The target, a DUF503 domain-containing protein from Aquificaceae, had this sequence: MVVGVLMVELFMPENSSLKEKRYYMRSIKDRLRNQFNVSVAEIDHQDKWQRSSIAVVCAGSEYSYVQETLGKVRNFLDRNFPELIMSFKDKYLTPDM

The starting design was a 77-residue minibinder: DSIFDLDPEKMSPEEYRRAVYEAAKGLGNEGLFAAVEMLPNLIDTVDPDSEAFEVIDEGINALAKYIVEKLEEAEEQ

A model of the two together, with the target as the first chain:
């Protein structure tokens, strides 16, 4: 079993309320969950209109599957939300850690 | 006090979030792997507009936050 986490820092400079941010975040989360075998969590900046730190979490029996899935998520975000992405960072939890 | 003994239907979003985060500290890696699979399966069983959905979503956020913190700690060593 391997767990991979793709950490995504988002910046949405045109938001003027938490309601607008939550609308964008709901859309991104729904699209990710519908297309990939992942869960999506907001892990920081819940109170900020223009920022979000999210974790896209994938579990699988093989590292290559998890890495490939998160790579597809990264490509999807780059294609569909390119102006929102500040940074990506991926990390993996393995049985021996 | 396992994460699997918590009942999100009996807890507020804040209560569940805190309980999941604290329970995650007591899990070994196998327990964390099981939790990462369990919570998405659980949230898929509830109405997205329900209070239970909000509660479970906060648990997913808490588990992910703990895992990120754990991985960042490991990187520092």
């Amino acid at each position: 079993m391997v767990v991979g986490v793709l950490m995504v820092e988002l910046f949405m400079p045109e938001n003027s309320s938490l309601k607008e941010k939550r609308y964008y975040m709901r859309s991104i989360k729904d699209r990710l969950r519908n297309q990939f075998n992942v869960s999506v969590a907001e892990i920081d900046h819940q109170d900020k209109w223009q920022r979000s730190s999210i974790a896209v979490v994938c579990a699988g029996s093989e590292y290559s599957y998890v890495q490939e899935t998160l790579g597809k998520v990264r490509n999807f975000l780059d294609r569909n939300f390119p102006e929102l992405i500040m940074s990506f960072k991926d990390k993996y939890l393995t049985p021996d850690m | 006090d396992s994460i699997f003994d918590l009942d999100p239907e009996k807890m507020s979003p804040e209560e569940y979030r805190r309980a999941v985060y604290e329970a995650a500290k007591g899990l070994g890696n196998e327990g964390l792997f099981a939790a990462v699979e369990m919570l998405p399966n659980l949230i898929d069983t509830v109405d997205p507009d329900s209070e239970a959905f909000e509660v479970i979503d906060e648990g997913i956020n808490a588990l992910a936050k703990y895992i990120v913190e754990k991985l960042e700690e490991a990187e520092e060593q």

The binder's second and third helices lay against the target's strands, over a largely hydrophobic surface that included Val3, Met7, Ala41, Ile43 and Val57. The target's loop around Leu93 also took part, and its Lys29, Lys89 and Lys91 formed salt bridges with the binder. All structures and binding effects here, however plausible, are predictions rather than measurements. Each mutation was made on the best design so far, called the reference, and compared with it.

## Trial 1: N61L

N61L, in the third helix, left predicted affinity about the same. Binder Asn61 had touched target Ala41 and hydrogen-bonded to the Glu42 backbone. Leucine kept the first contact and traded the bond for contact with target Ile43, apparently an even exchange. The starting design remained the reference.

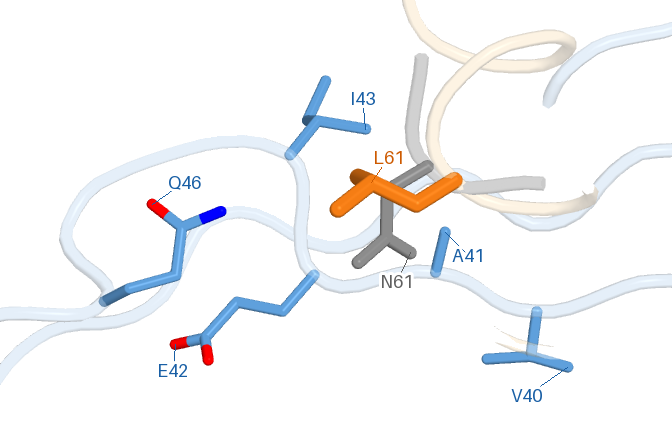
N61L, with the old side chain in gray, the new one in orange, and target residues including Ala41, Glu42 and Ile43 in blue. Each close-up shows one of several predicted models, with close polar atoms joined by dashes; some don't hold up in repeat predictions, and the text doesn't count them.

## Trial 2: E30D

E30D, in the second helix, was computed to be neutral and was not kept. Neither acid made steady contact with the target, which may explain why shortening the side chain mattered little.

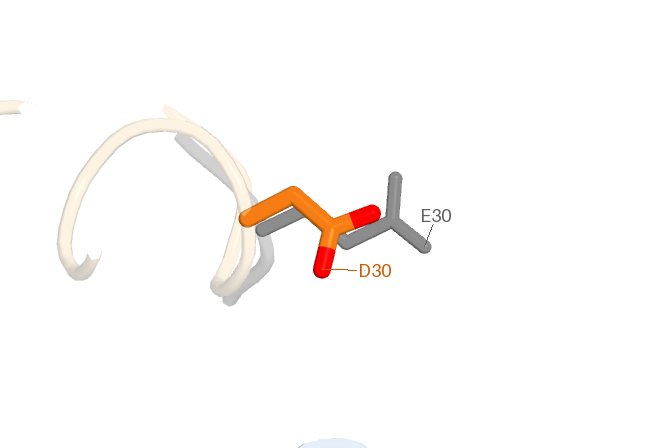
E30D, with no target residue near enough to be drawn.

## Trial 3: P40E

With P40E, predicted affinity was much lower. Binder Pro40, in the second helix, had rested against target Ser39. Glutamate hydrogen-bonded to that serine, while binder Val36 lost target Val3. The new bond may not have repaid the cost of partly burying a negative charge.

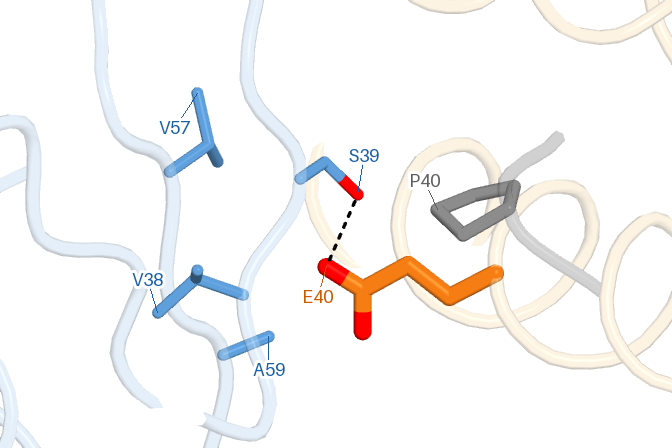
P40E beside target Val38, Ser39, Val57 and Ala59.

## Trial 4: K70E

The third-helix charge reversal K70E was computed to be strongly unfavorable. Binder Lys70 had leaned on target Leu93, whereas glutamate found no lasting partner. Lysine's long hydrocarbon stem probably supplied packing that the shorter acid could not.

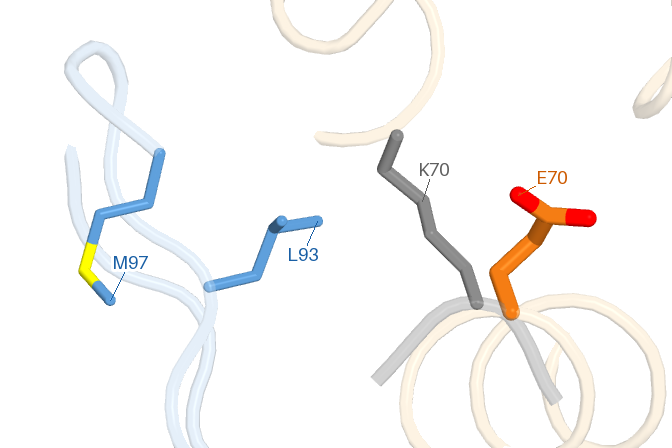
K70E near target Leu93 and Met97.

## Trial 5: I67A

Predicted affinity was far lower after I67A. In the binder's third helix, Ile67 had only grazed target Val5, and alanine only grazed target Leu93. Such slight contacts did not explain the loss, though isoleucine may have supported the binder's own fold.

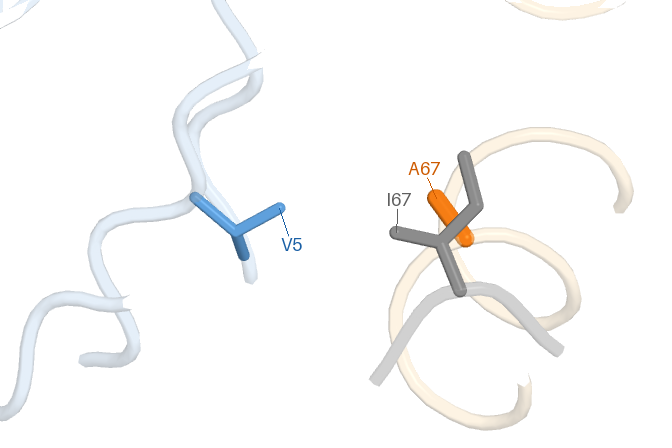
I67A next to target Val5.

## Trial 6: F33L

F33L, in the second helix, was computed to be highly unfavorable. Binder Phe33 had contacted target Met1, Val3, Leu93, Thr94 and Pro95, bridging both ends of that chain. Leucine kept all but Thr94, suggesting that the broad, flat ring offered a fit that hydrophobicity alone could not replace.

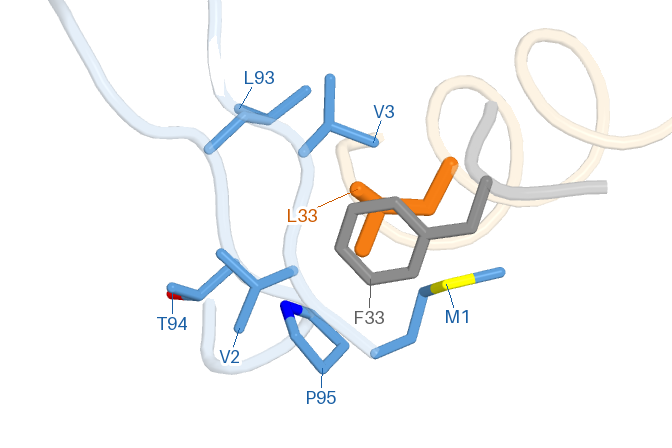
F33L among target Met1, Val3, Leu93, Thr94 and Pro95.

## Trial 7: E37Y

E37Y gave a lower predicted affinity. Binder Glu37, in the second helix, had brushed target Met1 and Ala59, while tyrosine made no steady contact. The ring apparently found nothing to bury itself against.

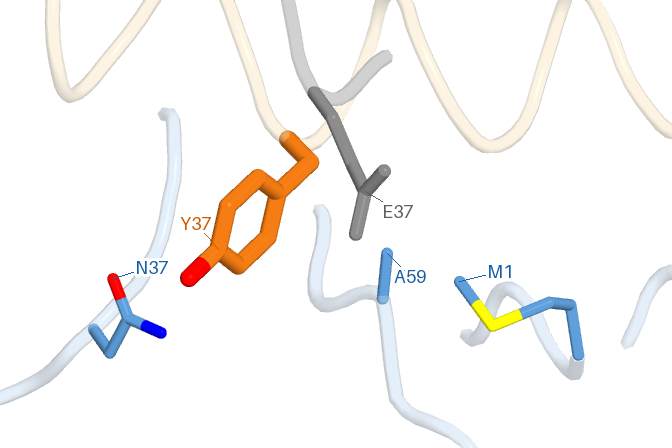
E37Y near target Met1, Asn37 and Ala59.

## Trial 8: G28D

G28D made no appreciable difference to predicted affinity. Neither residue at this binder loop position engaged the target steadily, so the added charge probably faced solvent. The starting design was still the reference.

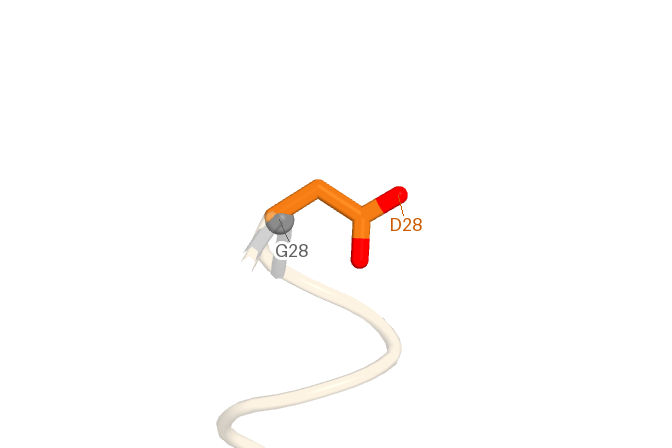
G28D, with no target residue within drawing range.

## Trial 9: L71I

L71I, in the third helix, was computed to be favorable and entered the reference. Isoleucine kept leucine's contacts with target Lys91, Tyr92 and Leu93 and added Met97. Branching closer to the backbone may have suited this tail of the target.

Shifts elsewhere could also have contributed. Binder Leu32 and Val36 reached target Leu93 and Ala59, respectively, and the backbone of binder Pro48 hydrogen-bonded to target Arg26. In exchange, Val36 lost target Val3, and binder Glu75 lost its salt bridge to target Lys89.

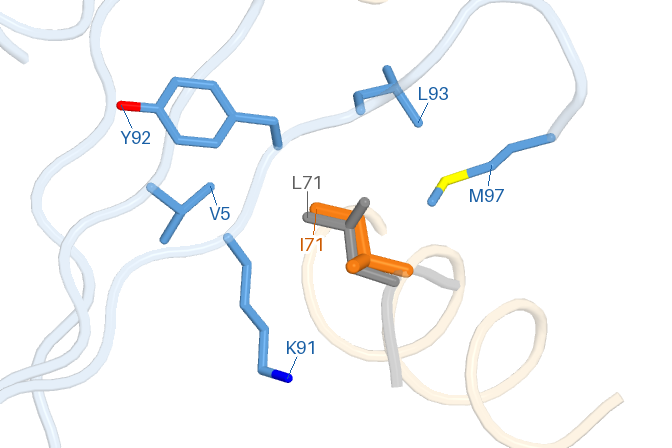
L71I with target Lys91, Tyr92, Leu93 and Met97.

## Trial 10: P40K

Predicted affinity was higher with P40K, which joined L71I in the reference. Where proline had met target Ser39, lysine lay along target Asn37 and Val38 and hydrogen-bonded to Asn37. Glutamate here had also formed a hydrogen bond yet fared badly, so lysine's reach or positive charge probably made the difference.

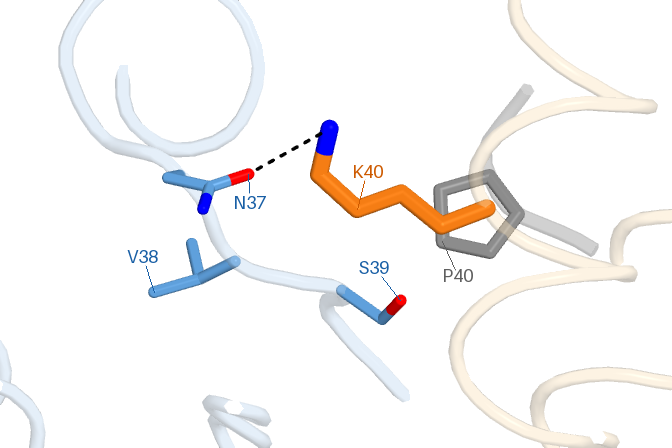
P40K beside target Asn37, Val38 and Ser39.

## Trial 11: L32Y

The second-helix mutation L32Y was computed to be strongly unfavorable. Both side chains touched target Leu93, but with tyrosine, binder Lys70 lost target Leu93 and Met97, and binder Ile71 lost target Tyr92. Despite gains elsewhere, the larger ring seemed to crowd the third helix off the target's tail.

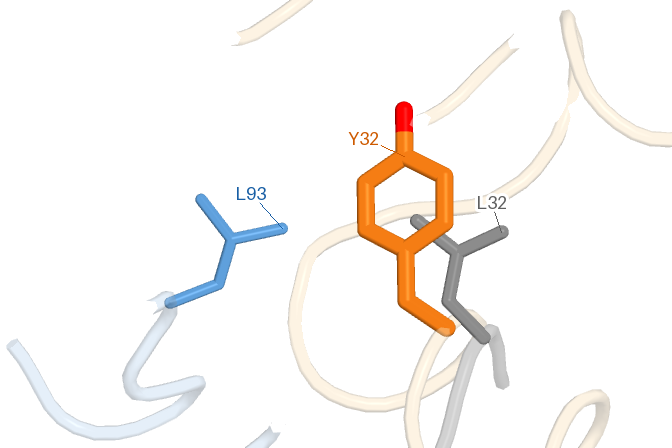
L32Y against target Leu93.

## Trial 12: A64F

A64F led to much lower predicted affinity. Binder Ala64, in the third helix, had lightly touched target Ala41, Ile43, Ala55 and Val57. Phenylalanine pressed against target Ser39, Val40, Ala41, Ala55 and Val57. More contact need not mean a better fit, and the ring probably overfilled a shallow space.

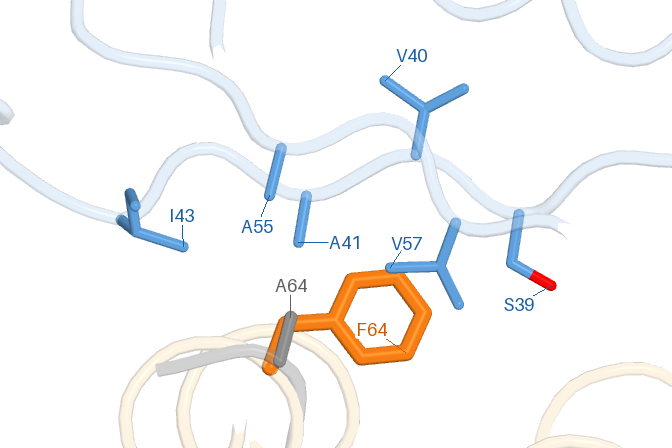
A64F facing target Ser39, Val40, Ala41, Ile43, Ala55 and Val57.

## Trial 13: F33A

F33A was computed to be unfavorable. In this reference, binder Phe33 sat against target Met1, Val2, Val3, Ala59 and Gly60, and alanine retained only Met1. New hydrogen bonds from binder Asn29 to target Asp96 apparently did not make up for the missing ring.

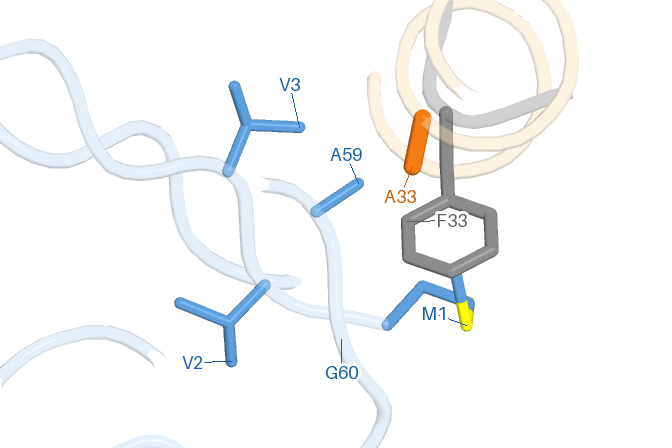
F33A with target Met1, Val2, Val3, Ala59 and Gly60.

## Trial 14: E72L

With E72L, in the third helix, predicted affinity was lower. Binder Glu72 had lain against target Lys91, whereas leucine held no contact, and binder Leu32 and Lys70 both lost target Leu93. An acid may have suited the neighboring lysine even without a salt bridge.

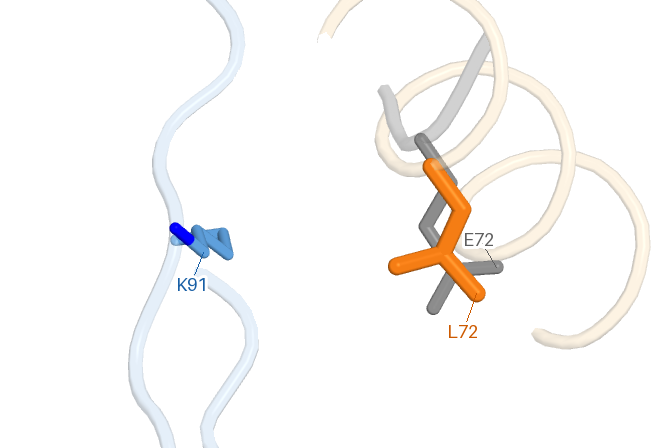
E72L beside target Lys91.

## Trial 15: I60L

I60L, also in the third helix, was computed to be unfavorable. Binder Ile60 had sat against target Ala41, while leucine merely skimmed Ala41 and Ser39. As at binder position 71, the placement of the branch seemed to matter between side chains of equal size.

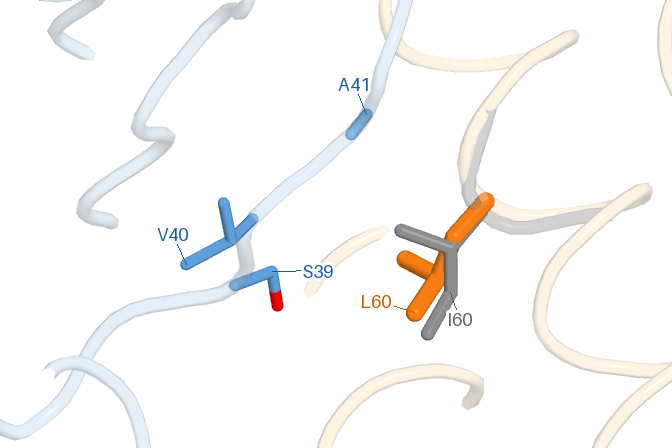
I60L near target Ser39, Val40 and Ala41.

## Trial 16: F33Y

Predicted affinity was essentially unchanged by F33Y, and the reference kept phenylalanine. Tyrosine preserved the contacts with target Met1, Val2, Val3, Ala59 and Gly60. Together with the leucine and alanine results, this suggested that the aromatic ring mattered and the hydroxyl added little.

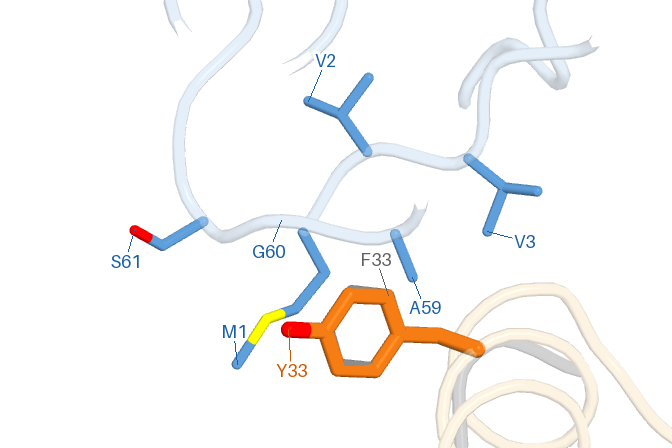
F33Y among target Met1, Val2, Val3, Ala59, Gly60 and Ser61.

## The final design

The best design carried L71I and P40K. Its interface was modelled with confidence, and its predicted affinity was much higher than the starting design's.

Its sequence was: DSIFDLDPEKMSPEEYRRAVYEAAKGLGNEGLFAAVEMLKNLIDTVDPDSEAFEVIDEGINALAKYIVEKIEEAEEQ

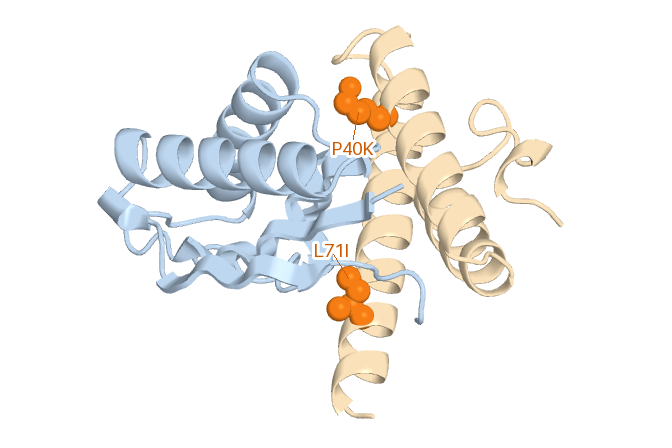
The final complex, with the target in pale blue, the binder in pale orange, and the P40K and L71I side chains as orange spheres.

For this target, the predictions favored a binder with closely fitted hydrophobic side chains: an aromatic ring at position 33 against the target's first residues, isoleucine at 60 over target Ala41, and isoleucine at 71 along the target's tail. Around these, they favored binder Leu32 and Lys70 beside target Leu93, binder Lys40 reaching target Asn37, and binder Glu72 next to target Lys91.

They disfavored bulky rings at binder positions 32, 37 and 64, smaller side chains at 33 and 67, glutamate at 40 or 70, and leucine at 60 or 72. Changes at 28 and 30, where neither old nor new residue had steady contact when tried, offered no predicted gain.